# Substitutions in a minibinder against an MPN domain-containing protein

The target was an MPN domain-containing protein from Pseudomonadota.

Target sequence: MSLVVDDSCVESLPAIASQHNDWIIQRAIALLEQRIFKAGPFLTQPQAVKDYLRLKLVAEPNEVFAIVFMNSQHRVLAYEPMFRGTLDSSAVYPRVVVQRALELNAGAVIFSHQHPSGSTEPSSADRHLTERLRAALSLIDVRVLDHIIVGQGTPFSFAEAGLM

Starting binder sequence: GDEARPDAMDRRIAANGYTGENPTISELRIMLAYYQRELRDRGHRMSEDKRRLHRALIEVFEQELRARQ

All structures and binding effects here were computed, and would need experiments to confirm them.

## Helices 2 and 3 and the binder's loops

Predicted binding to the target, given D2Y/E64W, dropped. The binder's Asp2 had no lasting target contact, whereas Glu64 in helix 3 lay against target Trp23 and formed a salt bridge with target Arg27. The mutant could not be placed reliably. A bulky indole may have suited position 64 poorly, but the two substitutions were not separated. The starting design remained the current lead.

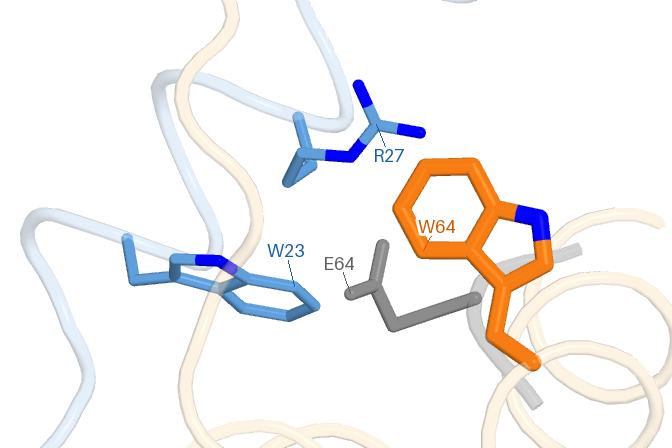
E64W overlaid on the earlier pose near target Trp23 and Arg27, with the old side chain gray, the new one orange and target residues blue. In every panel, a dashed line is a polar contact in that particular model; some don't hold up in repeat predictions, and the text doesn't count them.

The I30F/D49P mutant was a worse predicted binder than the current lead, and its position on the target was uncertain. Ile30 in binder helix 2 had rested on target Ile16, while Asp49 in helix 3 had paired with target Arg54, close to the like charge of target Asp51. Crowding by phenylalanine, loss of the salt bridge or proline's rigid backbone could each have contributed.

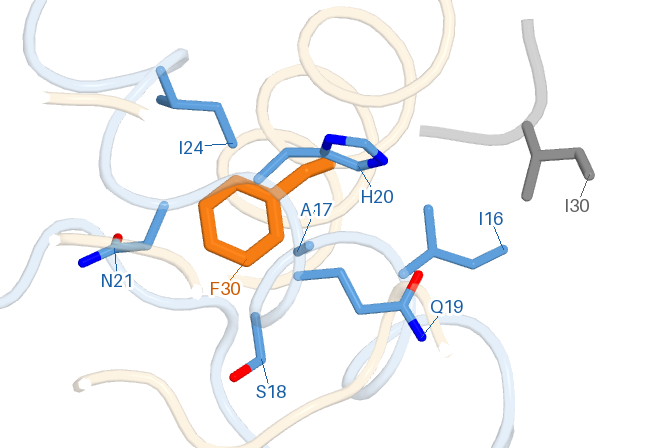
I30F overlaid on the earlier pose near target Ile16, Ala17, His20 and Ile24.

When E3F was introduced, modelled binding stayed about the same. The binder shifted on the target, but neither glutamate nor phenylalanine at this N-terminal loop position held a contact, so the ring apparently had nothing to bury against. The substitution was not kept.

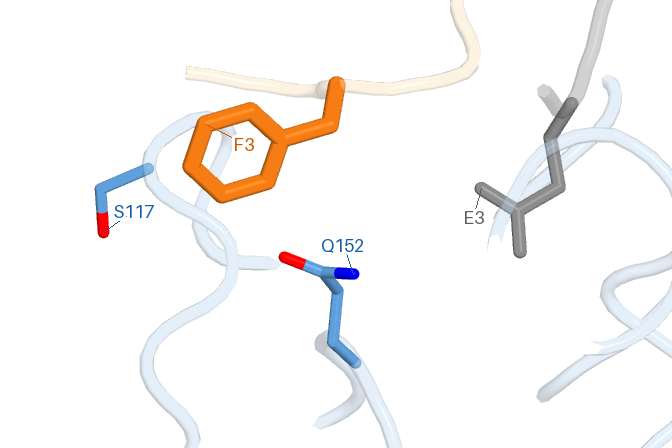
E3F with target Ser117 and Gln152, the old binder overlaid on the new pose.

All told, the P23S mutant was predicted to bind more weakly. Pro23, in the binder loop before helix 2, had nestled against target His20 and Trp23. Serine probably offered those rings less nonpolar surface and loosened the loop, although no dependable model of the complex emerged to show this.

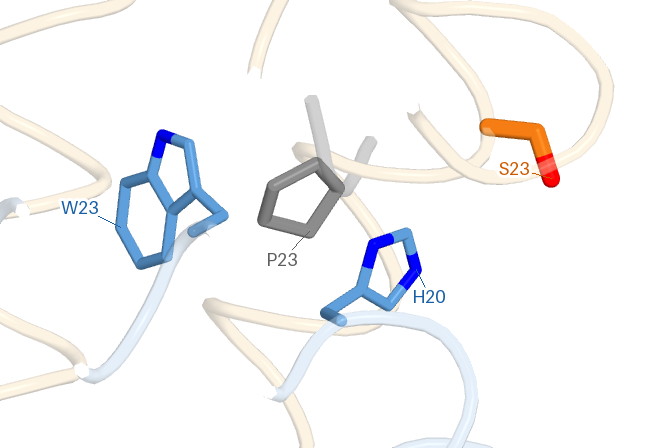
P23S overlaid on the earlier pose beside target His20 and Trp23.

With D49S/V60E introduced, computed affinity fell, and the binding mode became unclear. Val60 in binder helix 3 had sat among target Trp23, Arg27 and Ala28, where burying a carboxylate would probably be costly. Serine at 49 also removed the charge that paired with target Arg54, so neither substitution could be blamed alone.

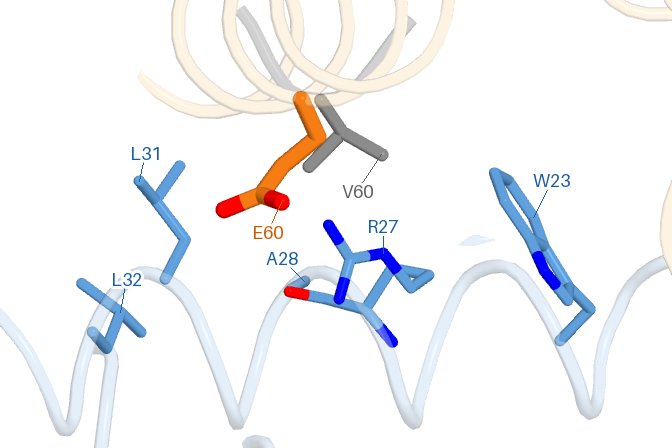
V60E overlaid on the earlier pose among target Trp23, Arg27, Ala28, Leu31 and Leu32.

Expected binding, given E21P, stayed roughly level. Binder loop residue 21 hydrogen-bonded to target His20 through its backbone, and proline preserved that bond despite a shift in pose. The side chain seemed to matter little, and the current lead kept Glu21.

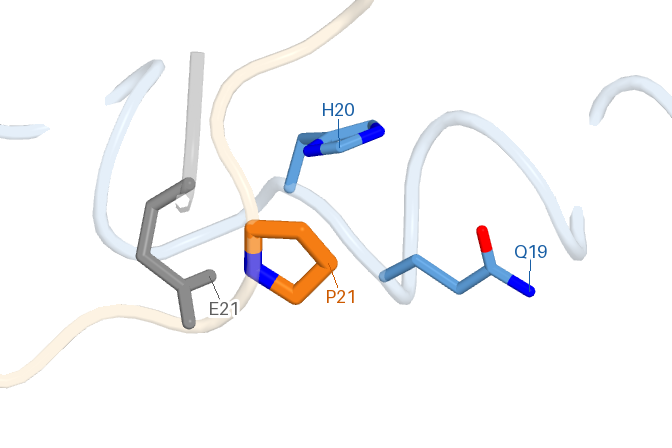
E21P beside target Gln19 and His20.

The V60W/E64M mutant was modelled as a worse binder than the current lead and had no reliable placement. Binder Val60 and Glu64, one helical turn apart, had both met target Trp23 and Arg27. Tryptophan may have overfilled the space that valine occupied, while methionine kept a long side chain at 64 without the glutamate's charge. Their effects could not be told apart.

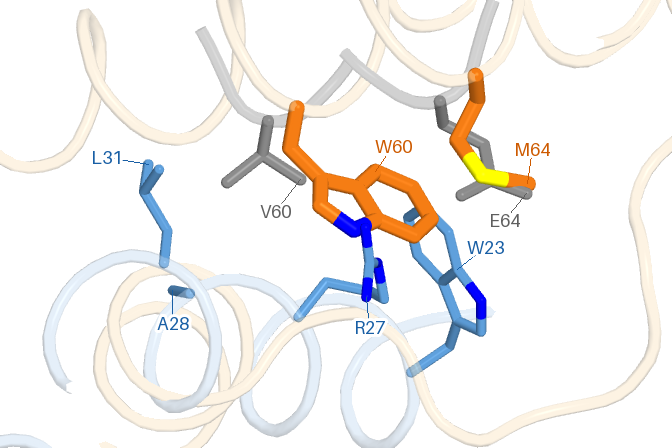
V60W/E64M overlaid on the earlier pose near target Trp23, Arg27, Ala28 and Leu31.

## The start and middle of helix 3

When A56V was introduced, predicted binding became much tighter. Ala56 in binder helix 3 had only grazed target Leu31. In an adjusted pose, valine settled against target Ala28 and Leu32, suggesting that its two extra carbons filled a hydrophobic gap that alanine left open. This mutant became the current lead.

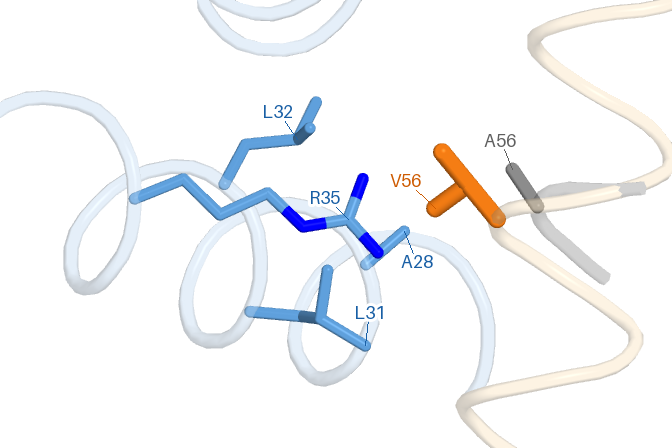
A56V among target Ala28, Leu31, Leu32 and Arg35.

Overall, the K50D mutant was computed to bind more strongly. In the current lead, binder Lys50 near the start of helix 3 merely brushed target Ser8 and Cys9, whereas aspartate formed a salt bridge with target Arg54. As the pose moved, binder Ser47 gained a hydrogen bond to target Thr154, binder Asp49 paired with target Lys50, and binder Leu53 met target Leu55. Binder Met31 lost contact with target Ala17. Two adjacent acids plausibly complemented this basic stretch of the target, and K50D was carried forward with A56V.

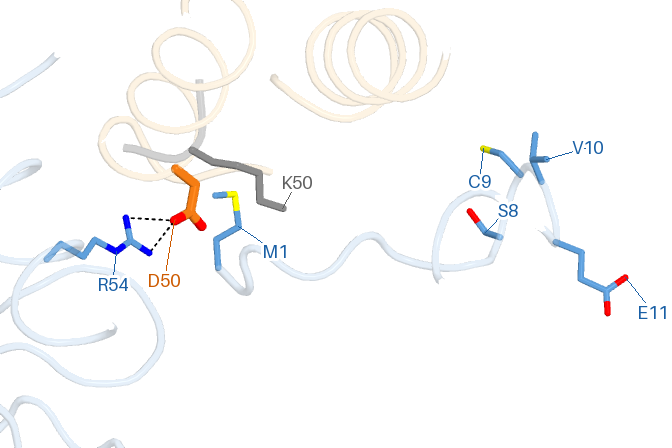
K50D with target Ser8, Cys9, Glu11 and Arg54.

With V56S introduced, predicted affinity fell sharply, and the complex could no longer be modelled with confidence. Binder Val56 had covered target Ala28 and Leu32. A smaller, polar serine presumably could not fill that space or satisfy its hydroxyl against those nonpolar side chains.

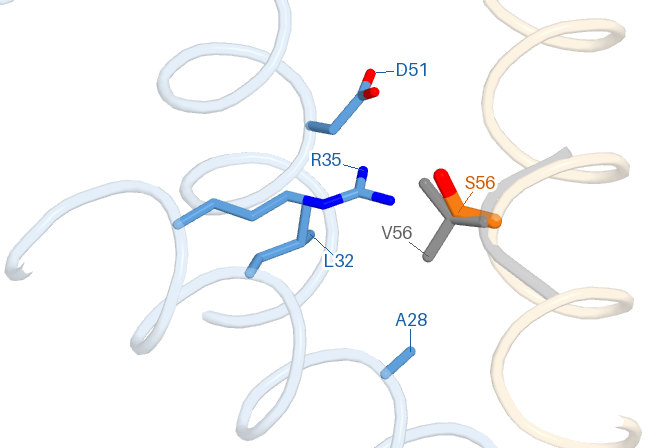
V56S near target Ala28, Leu32, Arg35 and Asp51.

## The loop before helix 2 and the neighbouring helices

Modelled binding, given E21P/H54Y, stayed about level. The pose changed, but the backbone at binder position 21 again held its hydrogen bond to target His20. Neither histidine nor tyrosine at position 54 in helix 3 engaged the target consistently, and neither substitution was retained.

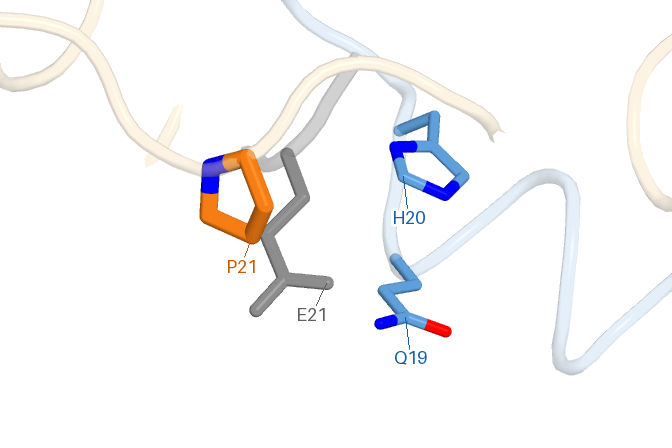
E21P next to target Gln19 and His20.

The E21P mutant, now without H54Y, was predicted to be about as good a binder as the current lead. The backbone bond to target His20 survived, and a shift brought binder Leu57 against target Ile24. That added contact gave no clear benefit, so Glu21 stayed.

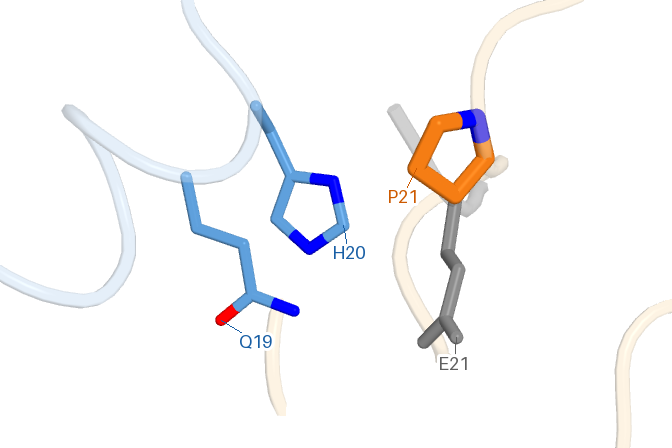
E21P with target Gln19 and His20.

When E27D/V56N was introduced, computed binding was far looser, with no trustworthy pose. Glu27 in binder helix 2 had touched target Ile16 and His20 and hydrogen-bonded to the latter, which a shorter aspartate might not reach. Asparagine at 56 put a polar amide where valine had met target Ala28 and Leu32. This agreed with V56S, although the share due to E27D remained unknown.

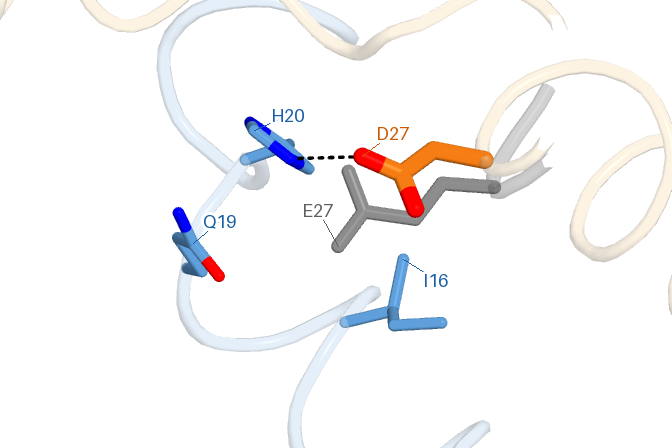
E27D beside target Ile16, Gln19 and His20.

All told, the G17N/T19V mutant was expected to bind much as the current lead did. Neither binder loop position made a persistent target contact before or after substitution. Elsewhere, binder Asp49 came to rest against target Thr154 without evident effect, and the pair was not kept.

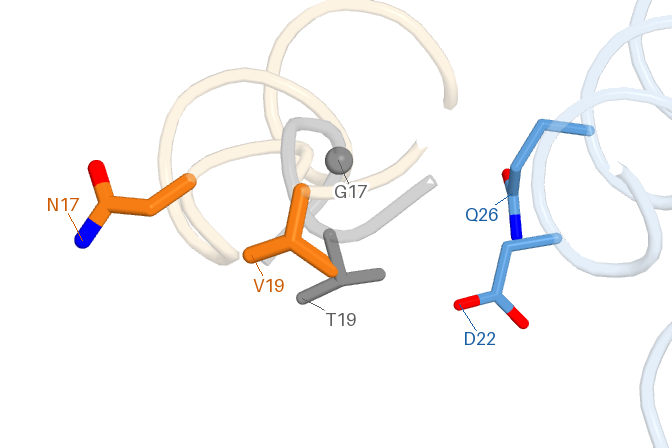
G17N/T19V with target Asp22 and Gln26.

With E64F introduced, predicted affinity fell. Binder Glu64 in helix 3 had lain against target Trp23 and paired with target Arg27. Phenylalanine touched both but could form no salt bridge, and a change of pose brought binder Leu57 onto target Ile24. As suspected for tryptophan, a large ring may have been awkward here, and the substitution was set aside.

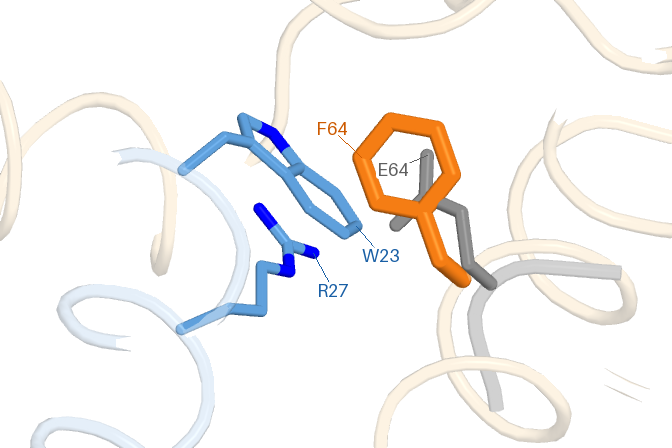
E64F beside target Trp23 and Arg27.

Modelled binding, given T19L, dropped steeply. Binder Thr19 had no stable contact, and leucine only skimmed target Trp23. The binder moved, gaining the contact between its Leu57 and target Ile24, but its Glu21 backbone bond and Pro23 contact with target His20 were lost, as was its Glu27 contact with target Ile16. Since valine had been tolerated alongside G17N, hydrophobicity alone was an unlikely cause. Leucine is longer than threonine and valine and lacks their beta branch, so it may have displaced the loop.

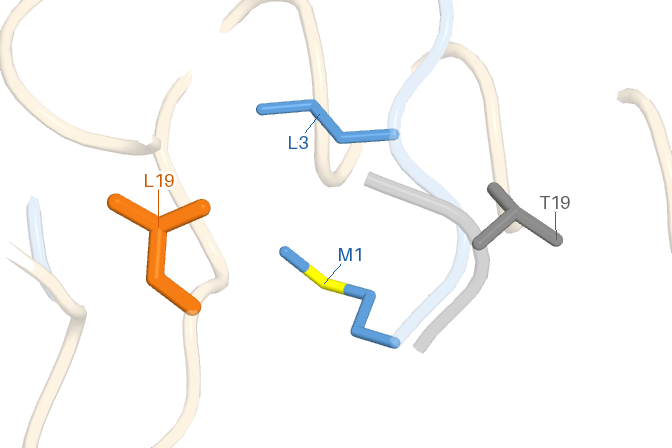
T19L with target Met1 and Leu3, the old binder overlaid on the new pose.

## Charged positions on helices 2 and 3

The R52S/E64A mutant was a better predicted binder than the current lead. In binder helix 3, Arg52 had leaned on target Gln47 and Asp51 and formed a salt bridge with the latter. Serine still met Gln47 and hydrogen-bonded to Asp51 instead. Alanine at 64 stayed against target Trp23 but gave up the salt bridge to target Arg27. In the new pose, binder Asp7 paired with that arginine, and binder Met9 settled on target Arg27 and Ala30. Binder Asp49 escaped the like charge of target Asp51, while binder Val60 lost a contact with target Leu31. Smaller side chains may have let the binder's N-terminal region approach the target, though neither substitution was tested alone. Both were carried forward.

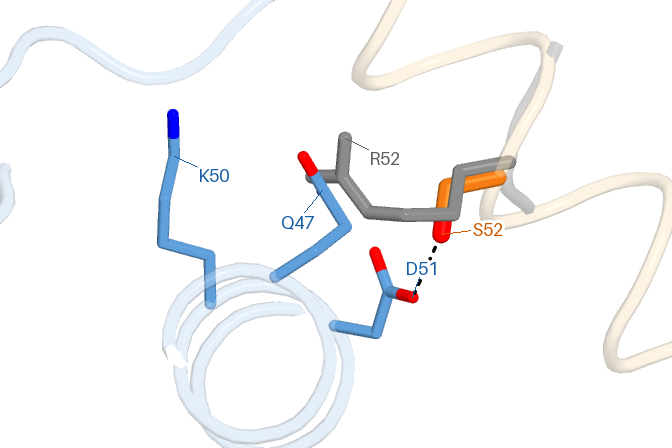
R52S near target Gln47, Lys50 and Asp51.

When R42N was introduced, computed binding held about steady. Neither arginine nor asparagine at this position in binder helix 2 kept up a contact with the target, which probably explained the lack of effect. The current lead retained Arg42.

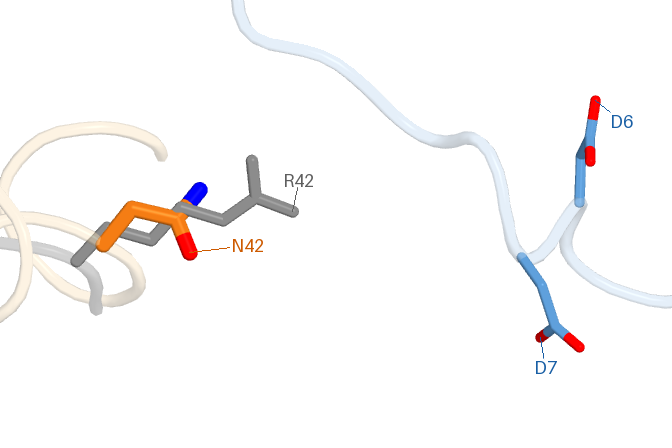
R42N with target Asp6 and Asp7.

## The interface as a whole

The best design of the series carried K50D/R52S/A56V/E64A. It was predicted to bind far better than the starting design, and its interface was modelled with confidence.

Final binder sequence: GDEARPDAMDRRIAANGYTGENPTISELRIMLAYYQRELRDRGHRMSEDDRSLHRVLIEVFEQALRARQ

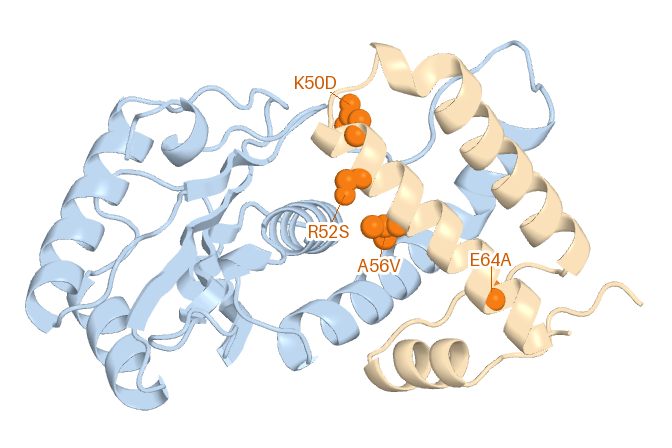
The final complex, with the target pale blue, the binder pale orange and the side chains of K50D/R52S/A56V/E64A as orange spheres.

The predictions favored a nonpolar face on binder helix 3, with Val56, Val60 and Phe61 covering target Trp23, Ile24, Ala28 and Leu32. The clearest preference was for valine at 56 over alanine or serine. They also favored acids at binder positions 49 and 50, facing target Lys50 and Arg54, and small side chains at 52 and 64, taken as a pair. Binder Pro23 was preferred to serine against target His20 and Trp23. Binder Glu27, Ile30 and Met31 surrounded target Ile16, and binder Asp7 and Asp10 paired with target Arg27, although none of these five was tested alone.

In the binder, the predictions argued against polar residues at 56, aromatic rings at 64 and leucine at 19. Charge or bulk at 60 also looked unfavorable, though only in double mutants. Substitutions at 3, 17, 21, 42 and 54, where side chains made no lasting target contact, offered no predicted gain.